Side-chain edits in a nanobody against a NifU domain protein

The target is a bacterial NIF system FeS cluster assembly NifU C-terminal domain-containing protein.

Target sequence: MAPLNAPRKLNKTEKIVLKAIDDLRPYLHNDGGDMELVEITSDNRVIVKLLGACKTCSVSPVTMKAGLEENLKLLIPEIVSVEALQE

Starting nanobody, numbered sequentially along the chain: QVQLVESGGGMVQPGGSLRLSCAASGFTFESYYMSWVRRAPGKGPEWVSYITSGGYYILYADSVKGRFTISRDNAKNTLYLQMNSLKPEDTALYYCARAEPIYYPEYWYWGQGTQVTVSS

A model of the two together, with the target as the first chain:
């Protein structure tokens, strides 16, 4: 199959956010959890959904969300926050 | 072994609707991001739509936005594409893809495709 370009609607922010979340997913899967992007708002808030349950709770979902926020702010200074939807 | 089997294609009039299905097997479907890609006659592949594993984030190509709806049923291991207001330009072979890693489509797994033909 001829090469397909990545989805061309992804802006720079969407690409970075999706990759950062994707990089965390294996660690979350090991604890019985998951995290998935819901929305990047026009005022640069990143809304995520926390899924599953922590089996061993070695790293809390709140700590992972805070770590994601710190990391994203370094990569994209315009990011305001990472916020979780409740269940 | 990863298998993706598309169905639901056919011939339809302009303005009509079709619903494509993709039956997935050989992997944990609910843990993977999925995509629809199409190839029109004489053209290269064109990305159509993208959906995250839980369905919380969805992307569309501009050419289909507002007319096509991607969805998934993780309990049935099935990906869907609802196509409304079809145009002759939508005529293509439509492929279901396991779309990870997102930036390296050369590593994606692909089905055989289902033909959609839109003509009077």
């Amino acid at each position: 199959m001829a090469p397909l370009n990545a989805p061309r609607k992804l802006n720079k922010t969407e690409k970075i956010v999706l990759k950062a979340i994707d990089d965390l997913r294996p660690y979350l899967h090991n604890d019985g959890g998951d995290m998935e992007l819901v929305e990047i708002t026009s005022d640069n808030r990143v809304i995520v959904k926390l899924l599953g349950a922590c089996k061993t709770c070695s790293v809390s979902p709140v700590t992972m969300k805070a770590g994601l926020e710190e990391n994203l702010k370094l990569l994209i200074p315009e990011i305001v926050s990472v916020e979780a939807l409740q269940e | 072994q990863v298998q993706l089997v598309e169905s639901g294609g056919g011939m339809v009039q302009p303005g009509g609707s079709l619903r494509l299905s993709c039956a997935a097997s050989g992997f944990t479907f609910e843990s993977y991001y999925m995509s629809w890609v199409r190839r029109a006659p004489g053209k290269g592949p064109e990305w159509v739509s993208y959906i995250t594993s839980g369905g919380y984030y969805i992307l569309y190509a501009d050419s289909v936005k507002g007319r096509f709806t991607i969805s998934r049923d993780n309990a049935k291991n099935t990906l869907y594409l609802q196509m409304n207001s079809l145009k002759p330009e939508d005529t293509a072979l439509y492929y279901c893809a396991r779309a990870e890693p997102i930036y390296y489509p050369e590593y994606w797994y692909w089905g055989q495709g289902t033909q959609v033909t839109v003509s009077s």

All structures here are computed models, so every effect on binding is a prediction, not a measurement.

The first candidate carries E100T, in the binder's CDR3, and ranks lower than the starting design. E100 forms a salt bridge with target R25, although it also lies near the like charge of target D22. Neutral threonine gives up both the attraction and the repulsion, and the candidate has no reliable modeled placement on the target. This suggests that the salt bridge is worth more than the repulsion costs. The starting design remains the current lead.

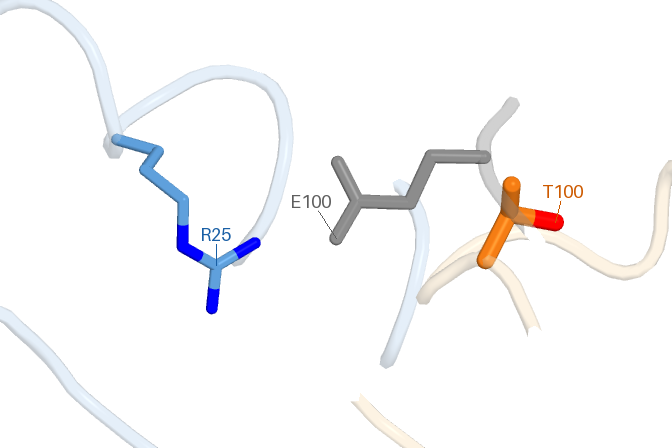
E100T beside target R25, with the old side chain in gray, the new one in orange and the target in blue. Here and below, any dashes link polar atoms that lie close in one sampled model; the description keeps to bonds found in a majority of the models.

Y56K, in CDR2, is also predicted to bind worse. The backbone of Y56 hydrogen-bonds to target E36, while its ring rests against target E36, V38, K49 and L51. With lysine, the binding arrangement becomes uncertain. A positive charge might suit E36, but it would also approach K49, and a flexible chain is probably a poor substitute for a flat ring on this partly nonpolar patch.

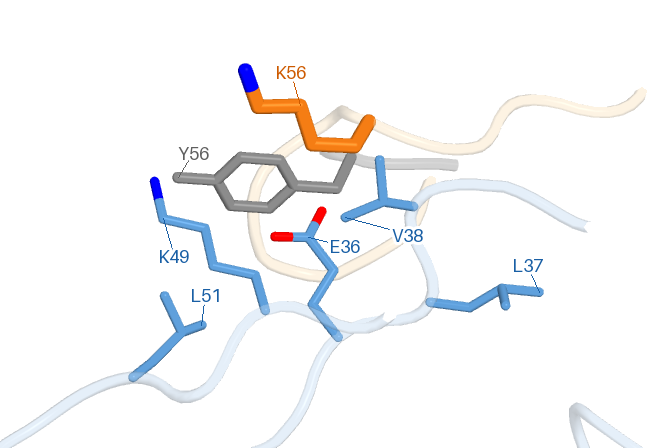
Y56K with target E36, L37, V38, K49 and L51.

With G54Y, in the same loop, the candidate ranks higher. Glycine offers only a backbone hydrogen bond to target E36. Tyrosine keeps that bond, adds one to target D34, and lies against target D34, E36 and L51, so the gain plausibly comes from covering strand surface that glycine cannot reach.

The binder also shifts. Its Y57 trades contact with target L18 for packing against E14, its I102 meets target K19, and its E100 is no longer close to target D22. Binder S53 loses a hydrogen bond to target E36, though its backbone bonds to that residue in the new pose. The G54Y design becomes the current lead, and the edit is carried forward.

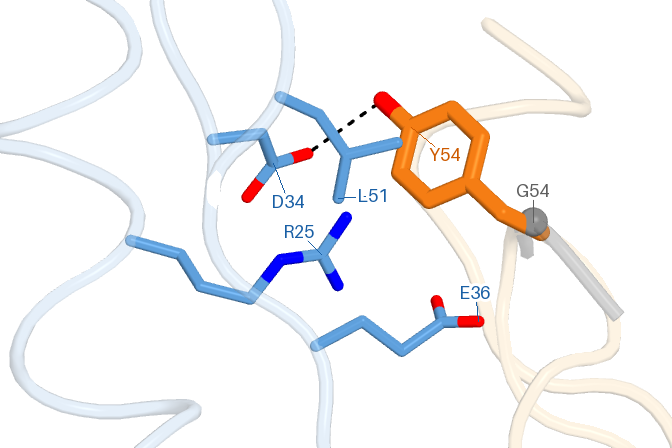
G54Y with target R25, D34, E36 and L51.

Next door, S53K ranks lower than this lead. S53 hydrogen-bonds to target R25 and, through its backbone, to target E36. The lysine candidate cannot be placed with confidence. A likely difficulty is that a small hydrogen-bonding partner for the arginine has become a long side chain of the same charge.

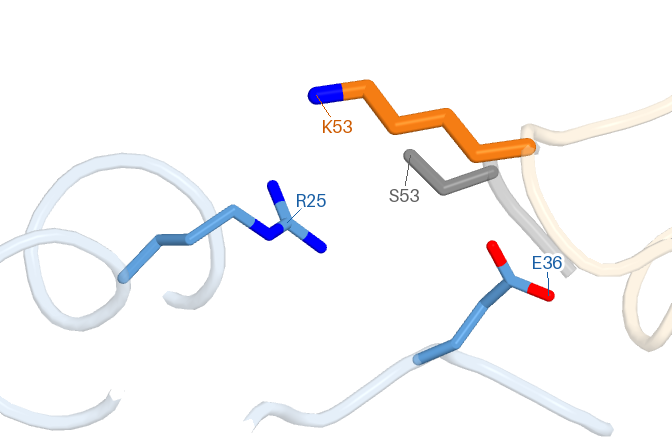
S53K with target R25 and E36.

The CDR2 edit Y57T is predicted to bind worse. Y57 reaches across two parts of the target, hydrogen-bonding to helix residue E14 and packing against both E14 and the strand residues L37, V38 and E39. Threonine makes only a hydrogen bond to the backbone of target L37, and appears too short to span the same surface.

The pose adjusts, bringing binder Y33 against target R25 and binder V37 and P45 against target L4. Meanwhile, binder Y54 loses its hold on target D34, and binder I102 leaves target K19.

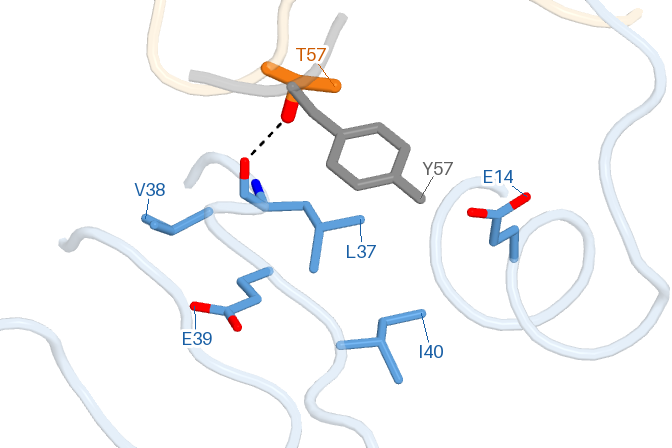
Y57T with target E14, L37, V38, E39 and I40.

T52S, also in CDR2, ranks lower. T52 both hydrogen-bonds to target E36 and packs against it. Serine retains the hydroxyl and lacks only a methyl group, yet no dependable complex emerges. That methyl may supply useful packing or help hold the hydroxyl toward the carboxylate, which would explain why so conservative an edit has a cost.

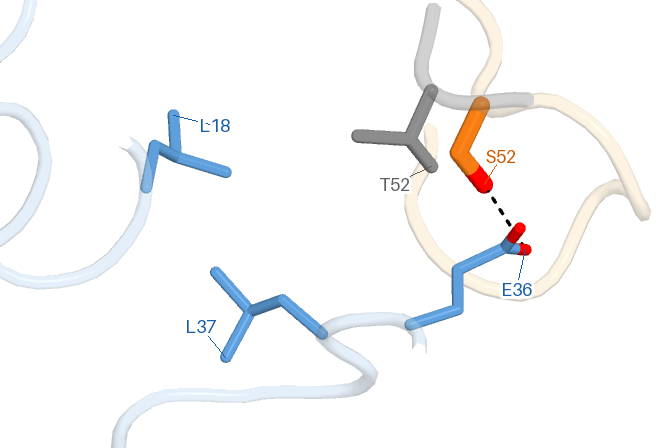
T52S with target L18, E36 and L37.

The candidate with G55A ranks far lower. G55 is one of a run of CDR2 residues whose backbones hydrogen-bond to target E36, and with alanine the model finds no convincing fit. Glycine can adopt backbone angles that are unfavorable for other residues, so an added methyl may distort or crowd the turn around this glutamate.

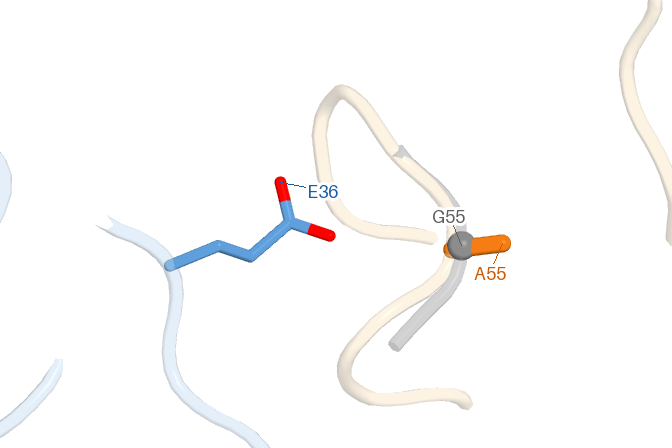
G55A laid onto the current lead's pose, with target E36.

Y57R is predicted to bind far worse. It removes the ring that lies against target E14, L37, V38 and E39, along with the tyrosine's hydrogen bond to E14. Arginine might seem a natural partner for the two glutamates, but the candidate has no well-defined binding mode. Nearby opposite charges apparently cannot make up for the tyrosine's shape and packing.

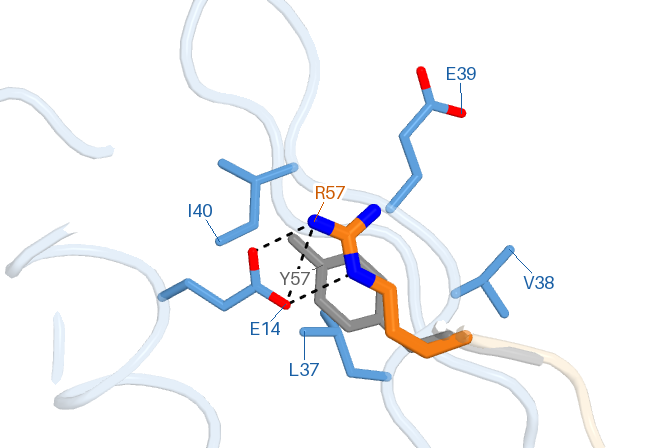
Y57R with target E14, L37, V38, E39 and I40.

In CDR1, Y33P ranks far lower. In the current lead, Y33 rests against L18 on a target helix; with proline, the binder's position is unresolved. Proline takes away the aromatic ring, restricts the backbone and removes an amide hydrogen, so lost packing and an altered loop shape could both contribute.

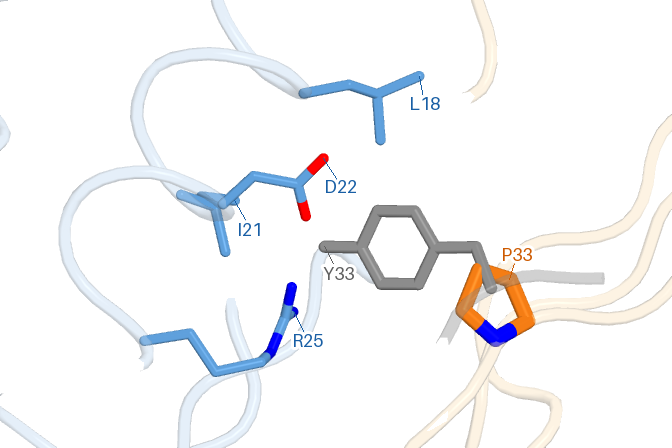
Y33P with target L18, I21, D22 and R25.

Y56W gives a candidate predicted to bind far worse. The lead's Y56 fits against target E36, V38 and K49 while its backbone bonds to E36. Tryptophan is also aromatic, but it yields no trustworthy pose. Its larger, differently shaped ring system may not fit without displacing the loop, which suggests that aromatic character alone is insufficient.

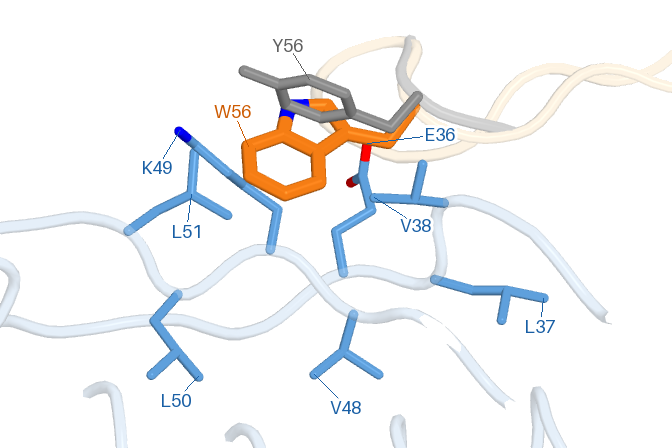
Y56W laid onto the current lead's pose, with target E36, L37, V38, V48, K49, L50 and L51.

At the end of CDR2, L59K ranks far lower. L59 makes a hydrophobic contact with target L10, and the lysine candidate has no clear docking position. Covering a charged group with a leucine is costly, and repulsion from neighboring target K9 may add to the penalty.

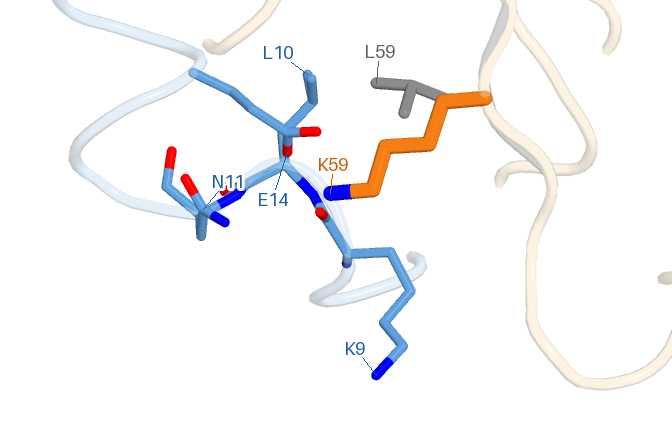
L59K laid onto the current lead's pose, with target K9, L10, N11 and E14.

Y57M ranks lower than the current lead. Methionine keeps contact with target L37 and reaches L18, but gives up the hydrogen bond to target E14 and the packing against E14, V38 and E39. As the pose moves, binder V37 and P45 meet target L4, binder Y103 hydrogen-bonds to the backbone of target K15, and binder I102 parts from target K19. Taken with the threonine and arginine candidates, this suggests that the site favors tyrosine's combination of a broad ring and a polar tip.

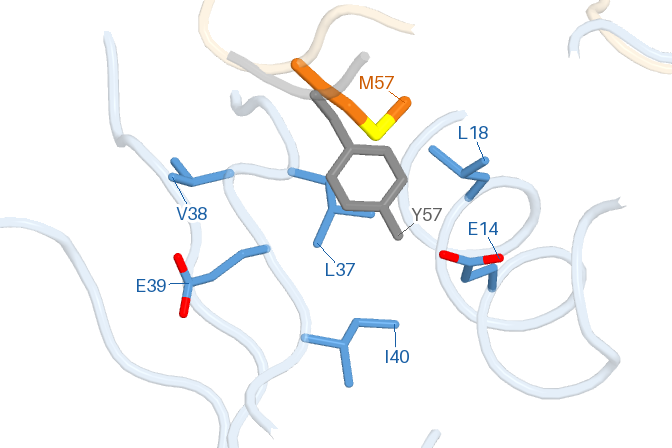
Y57M with target E14, L18, L37, V38, E39 and I40.

With Y56A, the binder is predicted to bind far worse. Alanine could in principle keep the backbone hydrogen bond to target E36, but a methyl cannot cover target E36, V38 and K49 as the ring does. No reliable complex is modeled, consistent with the side chain mattering in its own right.

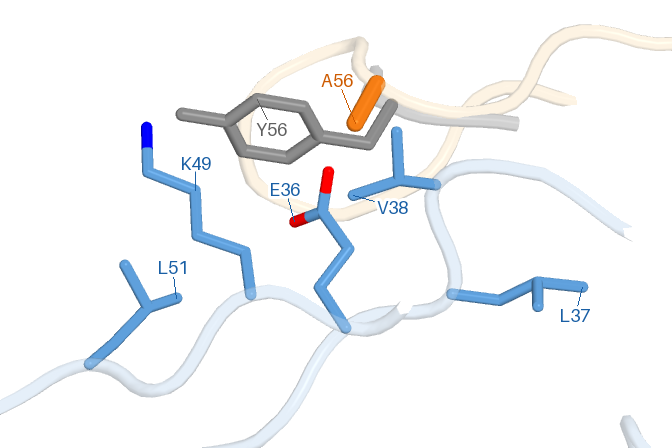
Y56A with target E36, L37, V38, K49 and L51.

The Y33R candidate ranks lower. It loses the ring that contacts target L18, and its placement is uncertain. Arginine could pair with target D22, but would also sit near the positive target R25. Since both arginine and proline fall short here, the tyrosine's packing probably matters, with proline perhaps paying an extra price in backbone shape.

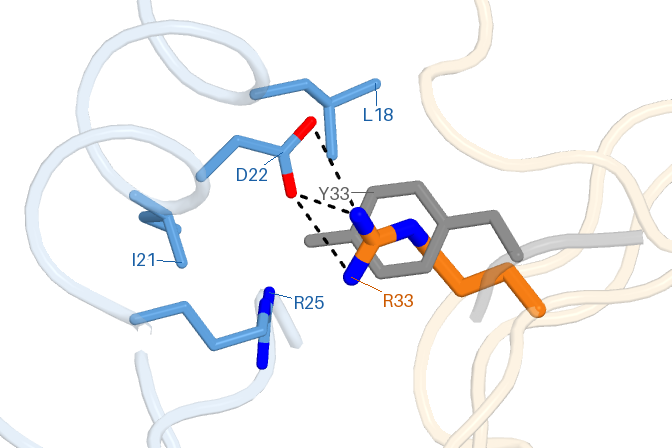
Y33R with target L18, I21, D22 and R25.

Y56G ranks far lower. Glycine leaves no side chain to rest against target E36, V38 and K49, and the model does not settle on a bound arrangement. As with alanine, missing packing is the simplest explanation. A second glycine directly after binder G55 may also loosen the turn.

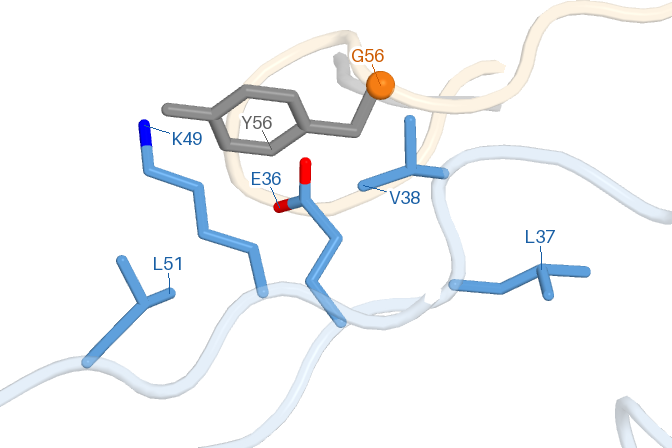
Y56G with target E36, L37, V38, K49 and L51.

The edit Y56D is likewise predicted to bind far worse. It replaces the ring lying on target E36, V38 and K49 with a short, negative side chain, and no credible pose results. Aspartate might attract K49, but it offers little to V38 and could repel E36. Lysine, tryptophan, alanine, glycine and aspartate all rank below tyrosine, pointing to a close requirement for size and shape.

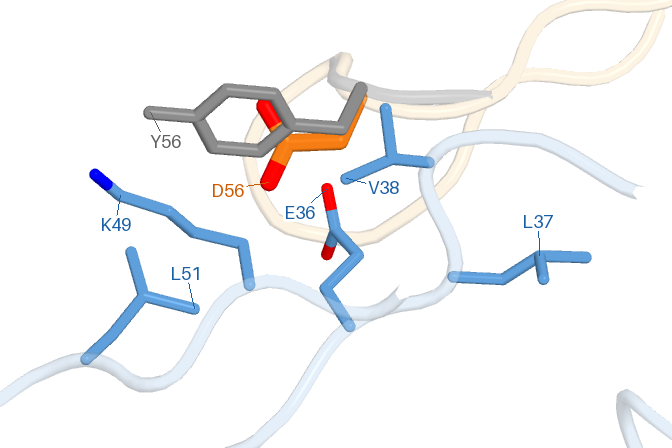
Y56D laid onto the current lead's pose, with target E36, L37, V38, K49 and L51.

In CDR3, P105D ranks far higher. P105 touches target L4 in the starting design but has no consistent partner in the current lead. D105 forms a backbone-to-backbone hydrogen bond with target A6 and packs against target P7. Replacing proline frees the backbone and restores an amide hydrogen, which may let CDR3 pair with the target's N-terminal segment. This one substitution cannot separate the benefit of removing proline from that of adding aspartate.

Elsewhere, binder Y33 gains a hydrogen bond to target D22, and binder framework residue V37 meets target L4 and A6, while binder I102 loses its packing against target K19. The current lead is now G54Y+P105D.

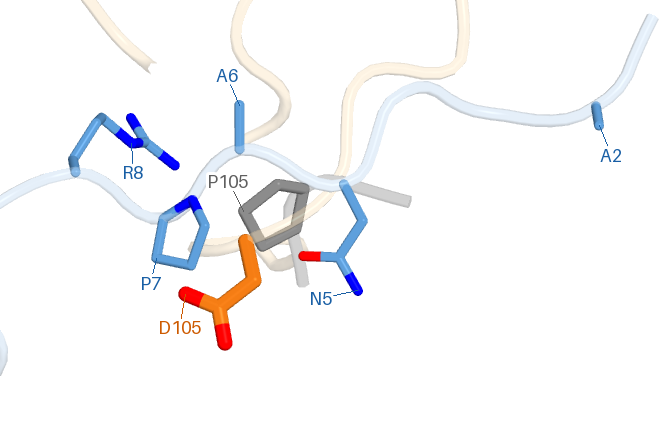
P105D with target A2, N5, A6, P7 and R8.

Added to that lead, the CDR3 edit I102Y is predicted to bind better. Isoleucine only grazes target K19. Tyrosine lies against target K19 and D22 and hydrogen-bonds to target D23. It also makes hydrogen bonds with D22, involving its own backbone in one case and the target's in the other. A longer side chain with a hydroxyl seems better suited to this charged helix face than a purely nonpolar one.

Binder Y104 gains a backbone-to-backbone hydrogen bond with target R8 and a hydrogen bond to target D22, and binder Y56 reaches target L85. In exchange, the binder loses the hydrogen bonds from Y33 to target D22 and from Y54 to target D34, as well as the packing of Y107 against target L4. The edit is kept.

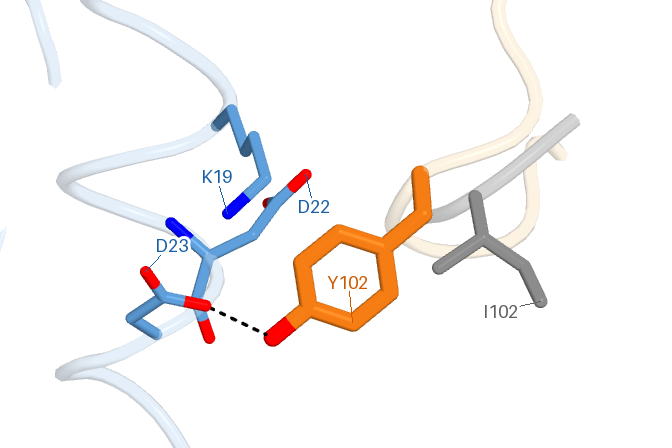
I102Y with target K19, D22 and D23.

The best design overall is G54Y+I102Y+P105D. It ranks far higher than the starting design, and its interface is modeled with confidence.

Final sequence: QVQLVESGGGMVQPGGSLRLSCAASGFTFESYYMSWVRRAPGKGPEWVSYITSYGYYILYADSVKGRFTISRDNAKNTLYLQMNSLKPEDTALYYCARAEPYYYDEYWYWGQGTQVTVSS

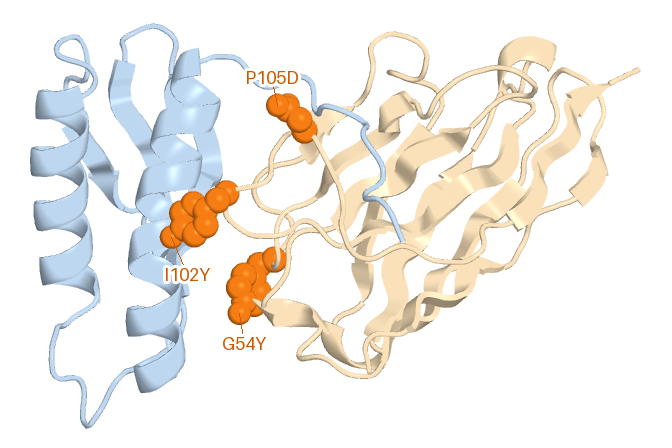
The whole final complex, with the target in pale blue, the binder in pale orange and the side chains changed by G54Y+I102Y+P105D as orange spheres.

The predictions favor a binder whose CDR2 closes around target E36, using T52 and the backbone of positions 53 to 56. This loop does best with threonine at 52, a small polar serine at 53 beside target R25, and glycine at 55. Tyrosines at 54, 56 and 57 cover the surrounding strand surface, with Y57 also bonding to target E14. Nearby, the models prefer nonpolar L59 against target L10 and aromatic Y33 against the helix. Glutamate is preferred to threonine at binder position 100, although its salt bridge is not among the final contacts.

In CDR3, the predictions favor a polar aromatic at 102, facing target K19, D22 and D23, and aspartate over proline at 105, which in the final model bonds to the backbone of target A6 and forms a salt bridge with target K15. Binder Y104 and Y107 also pair with the backbone of the target's N-terminal segment. Framework residues V37, P45, W47 and W110 pack along that segment, and binder D62 pairs with target K9, though no edit tests these supporting positions.

The edits to avoid, by these predictions, are those that shrink or enlarge the ring at 56, replace the tyrosines at 33 or 57, trim T52, add a side chain at 55, or put a positive charge at 33, 53, 56, 57 or 59, even where an acidic target residue lies close by.